The target was a toxin from Pseudomonadota, possibly a single domain of it: MVRYRLTQAADQDFERIFEFGIDQFGLAQALEYQNGMKHRFDQLAQQPNLYQAVDHIRQGYRRSVYRAHSIYYRIDQELVLIVRILGRENPETSLPDQSDT

The starting binder was a nanobody, numbered sequentially along its chain: QWQLVESGGGLVQAGGSLRLSCTASGFTSSIRGTGWYRQTAGNEREWVALIRRNGKLYYADSVKGRFTISRDNAKNTVYLQMNSLKPEDTAVYYCTADLSLRVRVEESLYWGQGTPVTVSS

Predicted complex (target, then binder):
């Protein structure tokens, strides 16, 4: 069964996005956004190859755009590893080599 | 094997108080946040209060000033102190846990079984 998890960096990105959303749009909208993104994570686990590879940015990565954010992830055998969730940051400076967990 | 157990619900007169408890057990991963949703008959669940891992507190406008969420980390328990209760606070109250997604176990937010609260006029 294909599952997903976030790296520490992505988990921190996810929390920062939530807190920013609360500050800008209020708790109800921030919760809706967070839940929608969790549903996208579920989709990535079910269909890991659905979204485009972005090897030109970093070898072995894929990108799924959810509204205002790009979800950068890798596929490690039976695991989808979500590595970063970035808005406008340069992904080449924010994406690690394959060793980040 | 994990569970969230709510307690403290019941029948109370308008203007009264109740304290709800939510105890988490069986979790081996960290909890990013704990909170309370409520559901009235025939409606979707609505959020009430949330406490994040970093200690930040959030409340729905309808309960600000009347409800207080707090946490006892030693007991893995989150409390909702509900003061100045009104009949519109009548609902089933659900404890929720938002787990760190660094250890994937489920695909959705975790809920307890709910504790009913009835506020009579």
């Amino acid at each position: 069964m294909v599952r997903y998890r976030l790296t520490q960096a992505a988990d921190q990105d996810f929390e920062r996005i939530f807190e920013f959303g609360i500050d800008q749009f209020g708790l109800a909208q921030a919760l809706e956004y967070q839940n929608g993104m969790k549903h996208r994570f579920d989709q990535l686990a079910q269909q890991p190859n659905l979204y485009q590879a972005v090897d030109h940015i970093r070898q072995g990565y894929r990108r799924s755009v959810y509204r205002a954010h790009s979800i950068y992830y890798r596929i490690d055998q039976e695991l989808v590893l979500i590595v970063r969730i970035l808005g406008r940051e340069n992904p080449e400076t924010s994406l690690p080599d394959q060793s980040d967990t | 094997q994990w569970q969230l157990v709510e307690s403290g619900g019941g029948l109370v007169q308008a203007g009264g108080s109740l304290r709800l408890s939510c105890t988490a057990s069986g979790f081996t991963s960290s909890i990013r946040g704990t909170g309370w949703y409520r559901q009235t008959a025939g409606n979707e669940r609505e959020w009430v209060a949330l406490i994040r891992r970093n200690g930040k507190l959030y409340y729905a406008d309808s309960v600000k000033g009347r409800f207080t969420i707090s946490r006892d980390n030693a007991k893995n328990t989150v409390y909702l102190q509900m003061n100045s209760l009104k009949p519109e606070d009548t609902a089933v109250y659900y404890c929720t846990a938002d787990l760190s997604l660094r250890v994937r176990v489920e695909e959705s937010l975790y809920w307890g079984q709910g504790t009913p609260v009835t506020v009579s006029s």

All structures and changes in binding described here were computed, and none was measured.

## Candidate 1: Arg32 to Leu

The binder's Arg32, in CDR1, lay against target Phe14 and formed a salt bridge with target Glu15. Changing it to Leu was predicted to be neutral, so the starting design remained the template for the next substitutions. Leucine only grazed target Asp11 and Glu15, suggesting that the arginine's contacts added little at this stage.

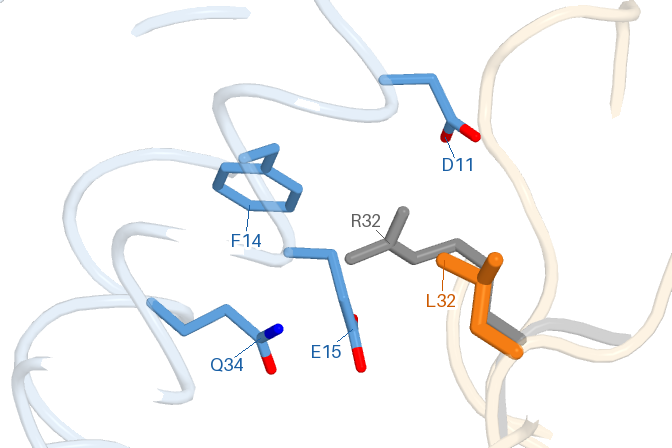
Arg32 to Leu near target Asp11, Phe14 and Glu15, with the old side chain gray, the new one orange and target residues blue. These views use one predicted model apiece and draw its polar contacts as dashes; only those that persist from model to model count as bonds in the text.

## Candidate 2: Arg53 to Asn, Lys56 to Arg

In the binder's CDR2, Arg53 had marginal contact with target Asp11, while Lys56 paired with target Glu19. With Asn and Arg in their respective places, the candidate was predicted to bind better and became the template. Asn53 made no lasting contact, and Arg56 kept the salt bridge. Arginine's broad charged group may have suited this acidic patch, but neither substitution was tested alone.

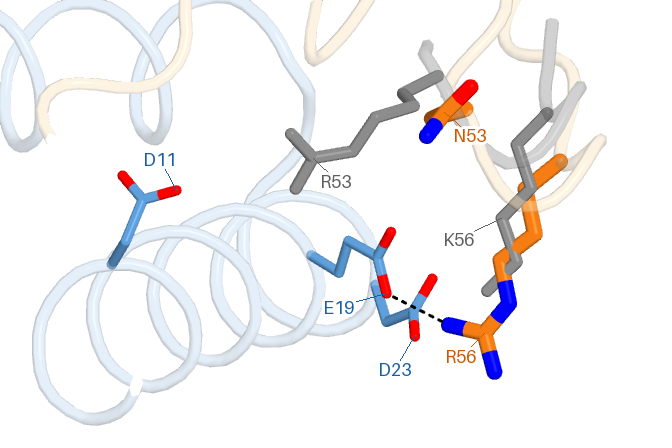
Arg53 to Asn and Lys56 to Arg, with target Asp11, Glu19 and Asp23.

## Candidate 3: Arg56 to Lys, Ser108 to Asn

The template's Arg56 bridged to target Glu19, and its CDR3 residue Ser108 touched and hydrogen-bonded to target Lys38. Restoring Lys56 while introducing Asn108 was predicted to diminish binding, and the pair was dropped. Lys56 scarcely reached Glu19, Asn108 had no steady partner, and binder Arg102 lost a hydrogen bond to target Gln8. Either substitution could have been responsible.

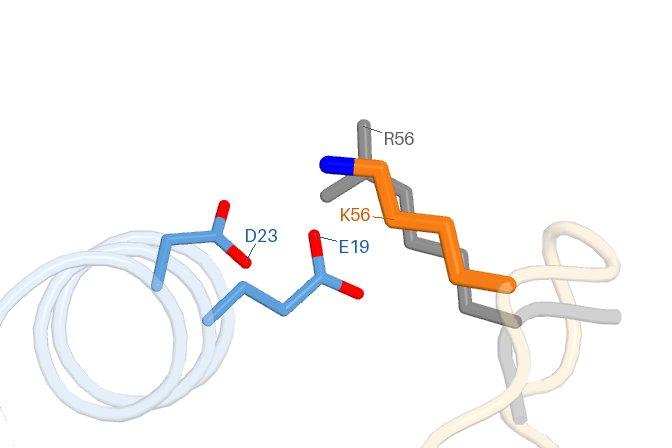
Arg56 to Lys beside target Glu19 and Asp23.

## Candidate 4: Arg104 to Pro

Binder Arg104, in CDR3, rested against target Arg3, bringing two positive side chains together. The Pro variant was expected to be a stronger binder and took over as the template. Pro104 packed against target Arg3 and Arg5. Removing charge repulsion probably helped, and proline may also have steadied the loop by restricting its backbone.

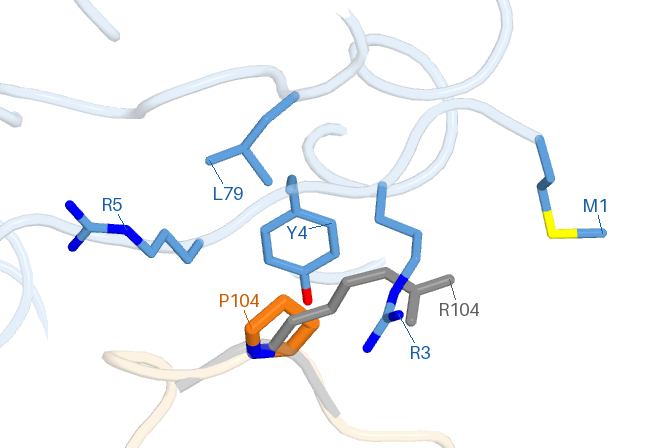
Arg104 to Pro near target Arg3, Tyr4 and Arg5.

## Candidate 5: Arg52 to Trp, Asn54 to His

In CDR2, binder Arg52 formed a salt bridge with target Glu15 and leaned on Phe18, while binder Asn54 hydrogen-bonded to target Glu19. The two substitutions together left predicted binding about the same, and the template stood.

Trp52 hydrogen-bonded to target Glu15 and packed against it, Phe18 and Gln34, whereas His54 made no steady contact. Binder Asn53 gained contact with Glu15, but several polar links to target Asp11 disappeared, and binder Arg32 approached the similarly charged target Lys38. The added packing may have offset those costs.

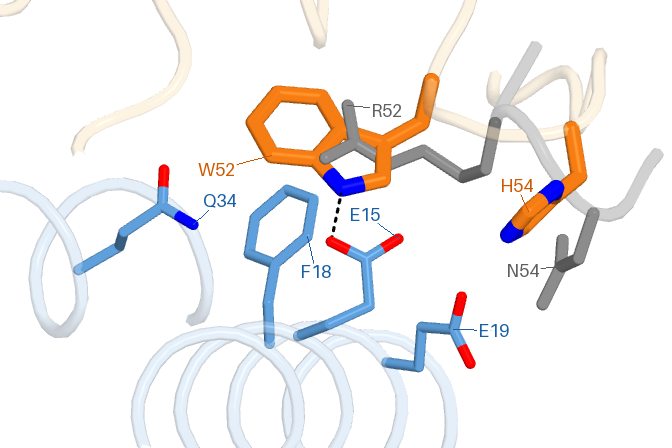
Arg52 to Trp and Asn54 to His, with target Glu15, Phe18, Glu19 and Gln34.

## Candidate 6: Arg102 to Glu, Ser108 to Gly

Both binder positions lay in CDR3, where Arg102 contacted target Gln8 and Asp11 and Ser108 hydrogen-bonded to target Lys38. This candidate was far inferior by the score and was discarded. Although Glu102 gained a hydrogen bond to the Gln8 backbone, it placed a negative charge beside Asp11, and Gly108 hardly met Lys38. Repulsion and lost contact plausibly both contributed.

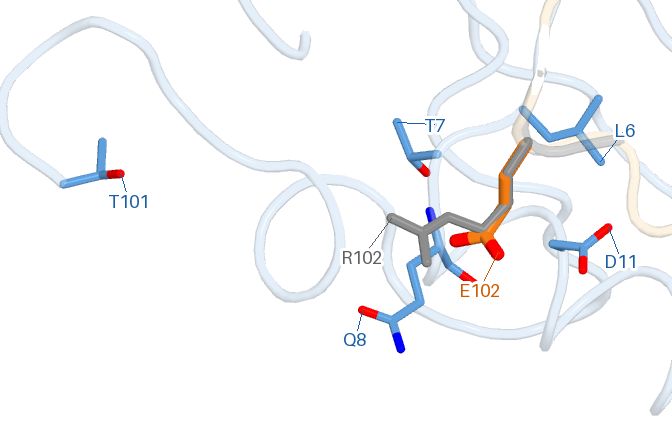
Arg102 to Glu near target Gln8 and Asp11.

## Candidate 7: Arg56 to Gln, Tyr58 to Phe

In this template, Arg56 formed salt bridges with target Glu19 and Asp23, and its CDR2 neighbor Tyr58 rested on target Ile22. Replacing both was predicted to be strongly deleterious, so neither change was kept. Phe58 still reached Ile22 and added target Leu27, but Gln56 had no stable contact. Losing the two salt bridges seemed the likelier cause, even though binder Arg52 picked up Glu19.

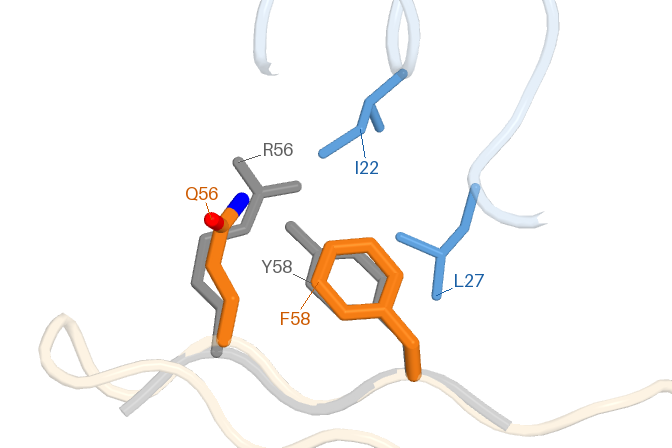
Arg56 to Gln and Tyr58 to Phe, with target Ile22 and Leu27 and the old binder overlaid on the new pose.

## Candidate 8: Arg52 to Tyr, Arg102 to Asn

Two binder arginines were replaced: Arg52, which engaged target Glu15 and Phe18, and Arg102, which lay against target Gln8 and Asp11. The result was predicted to bind much worse and was set aside. Both new side chains made only glancing contacts, and binder Leu101 lost its backbone hydrogen bond to Asp11. Removing two positive charges from an acidic face was probably costly, though their shares were unresolved.

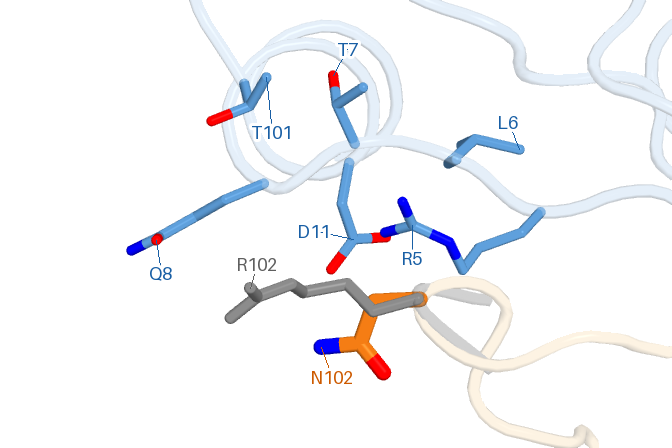
Arg102 to Asn near target Arg5, Leu6, Gln8 and Asp11.

## Candidate 9: Tyr58 to Val, Ser108 to Thr

Binder Tyr58 sat against target Ile22, and binder Ser108 touched and hydrogen-bonded to target Lys38. Together, Val58 and Thr108 were predicted to boost binding, and this candidate became the template. Val58 contacted both Ile22 and target Leu27, while Thr108 held Lys38 through packing and a backbone hydrogen bond. Binder Arg56 also settled against Ile22, although binder Leu50 left target Phe18. A compact hydrophobic residue may have fitted this patch better, but the gain could not be assigned to either substitution.

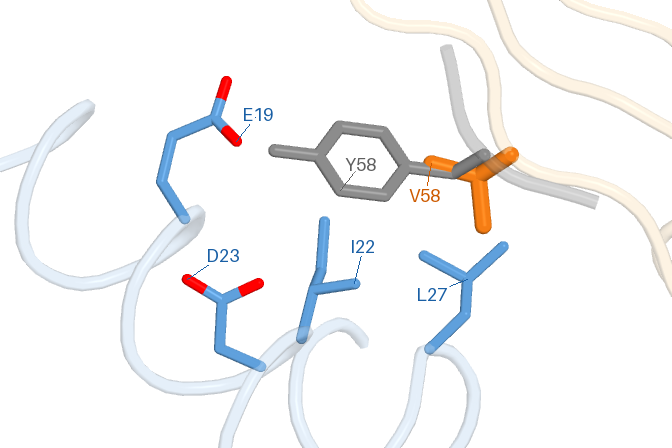
Tyr58 to Val beside target Ile22 and Leu27.

## Candidate 10: Arg52 to Ile, Asn54 to Tyr

Binder Arg52 still engaged target Glu15 and Phe18, whereas binder Asn54 now only brushed target Glu19. The pair of substitutions was predicted to be neutral and was not adopted. Ile52 packed against target Phe18 and Ile22, and Tyr54 skimmed Glu15. Binder Asn53 gained hydrogen bonds to Glu19 and the Glu15 backbone, which may have compensated for the missing salt bridge.

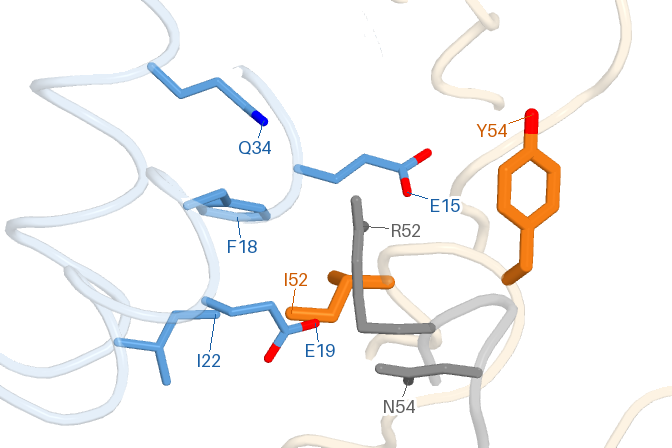
Arg52 to Ile and Asn54 to Tyr, with target Glu15, Phe18, Glu19 and Ile22.

## Candidate 11: Arg52 to Leu

Here binder Arg52, the partner of target Glu15 and Phe18, was changed alone. The Leu variant was expected to be a weaker binder, and the template was retained. Leu52 touched target Phe18 and Glu19 but could not form a salt bridge, and binder Arg32 lost its hydrogen bond to the target Asp11 backbone. Packing alone apparently did not replace the charged interaction.

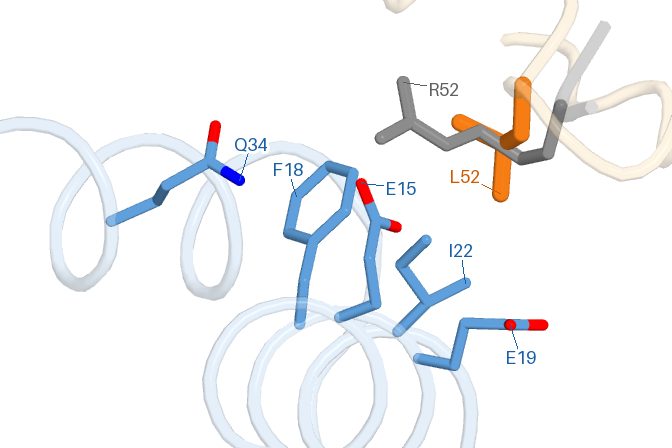
Arg52 to Leu near target Glu15, Phe18 and Glu19.

## Candidate 12: Ser100 to Pro, Thr108 to Gly

In the binder's CDR3, Ser100 hydrogen-bonded to target Asp11 and Thr108 held target Lys38. These substitutions were predicted to diminish binding sharply and were rejected. No reliable pose emerged, so contacts could not explain the result. Proline removes serine's hydroxyl and constrains the backbone, while glycine adds flexibility, and either might have disturbed the loop.

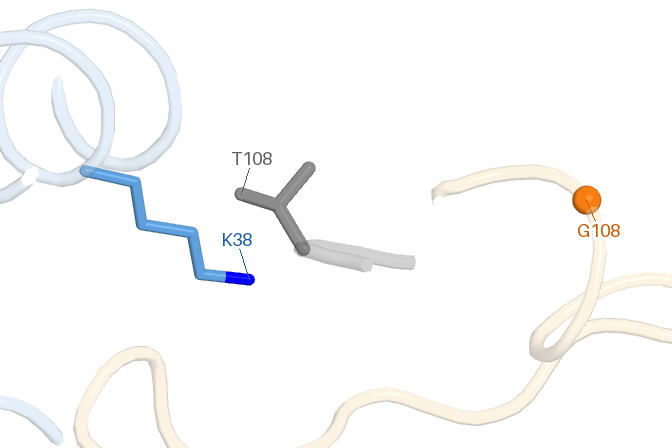
Thr108 to Gly beside target Lys38, with the variant overlaid on the template's pose.

## Candidate 13: Arg52 to Phe

An aromatic ring replaced binder Arg52, which had bridged to target Glu15 and rested on Phe18. By the score this candidate was inferior, so arginine stayed. Phe52 packed against target Phe18, Glu19 and Ile22, but binder Arg32 lost its links to Glu15 and the target Asp11 backbone. The extra packing probably fell short because Glu15 had lost both arginine partners.

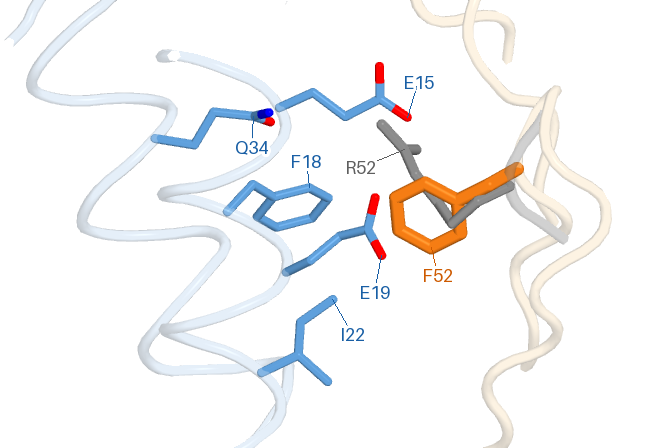
Arg52 to Phe among target Glu15, Phe18, Glu19 and Ile22.

## Candidate 14: Leu101 to Glu

Binder Leu101, in CDR3, nestled among target Leu6, Phe14, Lys38 and Phe41, and its backbone hydrogen-bonded to target Asp11 and the Leu6 backbone. Glu at this position was predicted to be highly deleterious and was not kept. It preserved the backbone pairing with Leu6 but packed only against target Tyr4. The largely hydrophobic pocket likely disfavored a carboxylate, which is costly to remove from water.

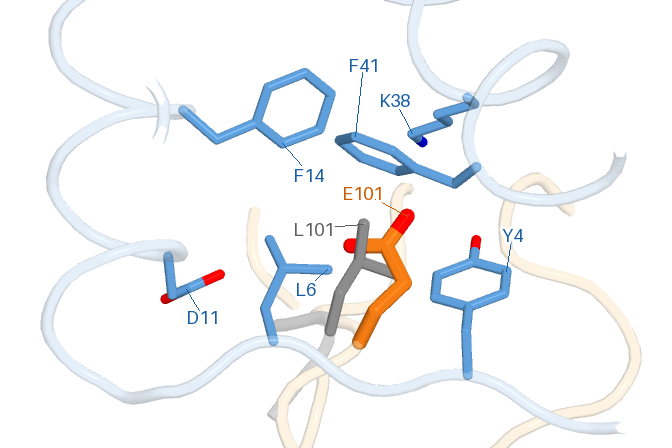
Leu101 to Glu, with target Tyr4, Leu6, Phe14, Lys38 and Phe41.

## Candidate 15: Arg32 to His, Val58 to Met

By now binder Arg32 formed salt bridges with target Asp11 and Glu15 and hydrogen-bonded to the Asp11 backbone. Binder Val58 lay on target Ile22 and Leu27. With both replaced, the candidate was expected to be a much weaker binder and was dropped. Met58 retained valine's partners, while His32 touched both acids and hydrogen-bonded to Asp11 without forming salt bridges. That pointed toward position 32, although methionine could also have contributed.

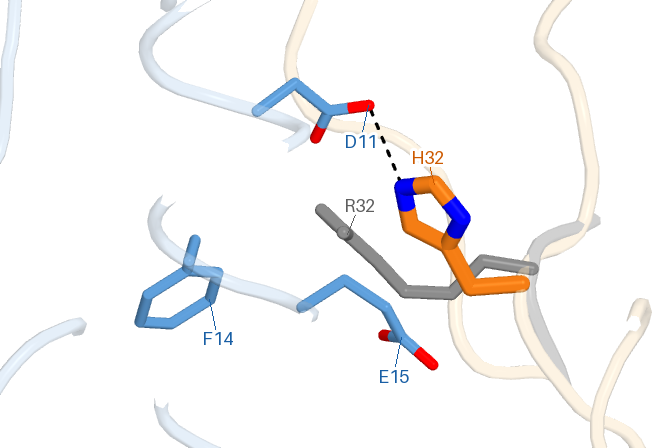
Arg32 to His near target Asp11, Phe14 and Glu15.

## Candidate 16: Arg32 to Tyr, Arg56 to Asn

Binder Arg32 had paired with target Asp11 and Glu15, and binder Arg56 with target Glu19 and Asp23. Substituting both gave a design predicted to bind far worse, leaving the template unchanged. Its pose was too uncertain for contacts to be read. The loss of positive charge opposite these acids was a plausible cause.

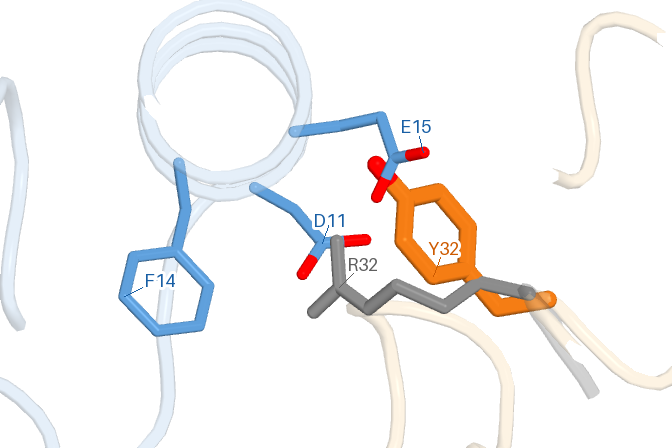
Arg32 to Tyr near target Asp11, Phe14 and Glu15, with the variant overlaid on the template's pose.

## Candidate 17: Arg52 to Asp

This substitution reversed the charge of binder Arg52, which had contacted target Glu15 and Phe18. It was predicted to diminish binding greatly and was discarded. Asp52 still touched Phe18 but sat close to target Glu15 and Glu19, and binder Arg56 lost its salt bridge to Glu19. Repulsion probably explained why Asp fared worse than the uncharged Leu or Phe.

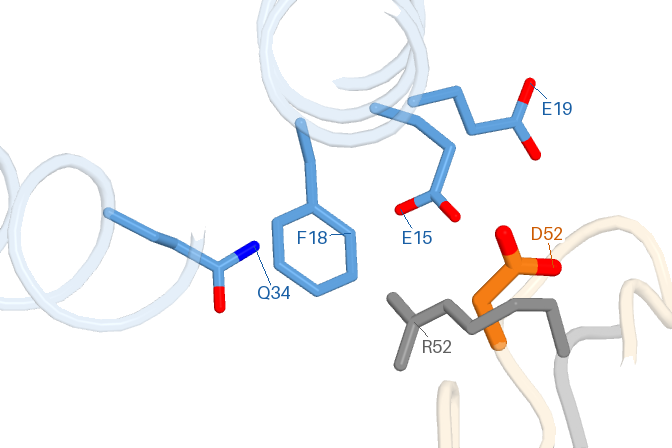
Arg52 to Asp beside target Glu15, Phe18 and Glu19.

## Candidate 18: Arg52 to Tyr, Arg102 to His

The template's Arg52 engaged target Glu15 and Phe18, and its Arg102 lay along target Gln8 and Asp11. The double substitution was markedly inferior by the score and was not carried forward. Tyr52 kept only Phe18, and binder Arg32 also lost its bridge to Glu15. His102 left Asp11 and hydrogen-bonded to target Arg5 and the backbones of Leu6 and Gln8. These new bonds apparently could not make up for the lost charge pairing.

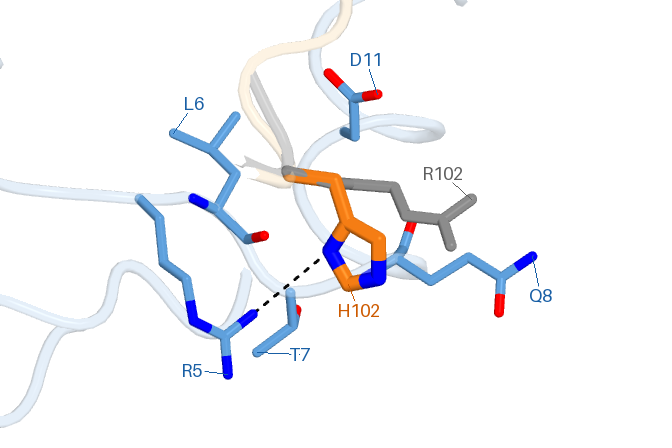
Arg102 to His, with target Arg5, Leu6, Thr7, Gln8 and Asp11.

## Candidate 19: Arg32 to Thr

Binder Arg32, which bridged target Asp11 and Glu15, was replaced on its own. The Thr variant was predicted to bind much worse and was rejected. It gave no dependable pose to explain the loss. Leu had been neutral here in the starting design, where arginine lacked the Asp11 bonds, so the position may have grown more important as the template changed. Leu and Thr were never compared on the same template, however.

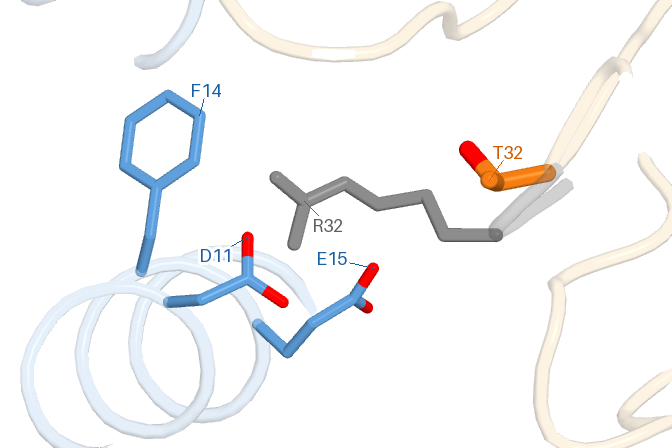
Arg32 to Thr near target Asp11, Phe14 and Glu15.

## What the predictions favored

The best design overall was candidate 9: QWQLVESGGGLVQAGGSLRLSCTASGFTSSIRGTGWYRQTAGNEREWVALIRNNGRLVYADSVKGRFTISRDNAKNTVYLQMNSLKPEDTAVYYCTADLSLRVPVEETLYWGQGTPVTVSS

It carried Arg53 to Asn, Lys56 to Arg, Tyr58 to Val, Arg104 to Pro and Ser108 to Thr. It was predicted to bind far better than the starting nanobody, with a confidently modelled interface.

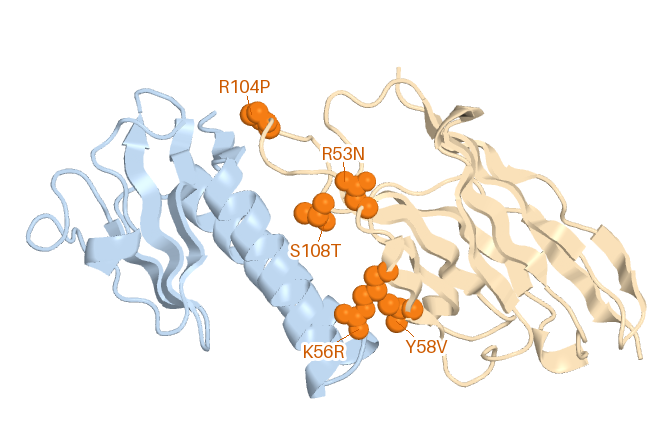
The final complex, with the target pale blue, the binder pale orange and side chains that differ from the start as orange spheres.

The predictions favored arginines at binder positions 32, 52 and 56, facing the target's acidic helical stripe of Asp11, Glu15, Glu19 and Asp23. Binder Ser100 and Arg102 added contacts around Asp11. Position 52 tolerated Trp or Ile alongside a change at 54, but every lone replacement was predicted to weaken binding.

They also favored hydrophobic side chains at two sites. Binder Leu101 occupied the pocket lined by target Leu6, Phe14 and Phe41, while binder Trp47, Leu50 and Val58 covered target Leu27, with Val58 also reaching Ile22. Near the target's basic residues, the preferred binder had an uncharged Pro104 against Arg3 and Arg5, and Asp98 and Thr108 against Lys38.

The changes to avoid, by these predictions, were acidic residues at binder positions 52 and 101, and probably 102, along with removal of the arginines facing the acidic stripe. Gly at 108 and Pro at 100 were also suspect, though they appeared only in paired substitutions.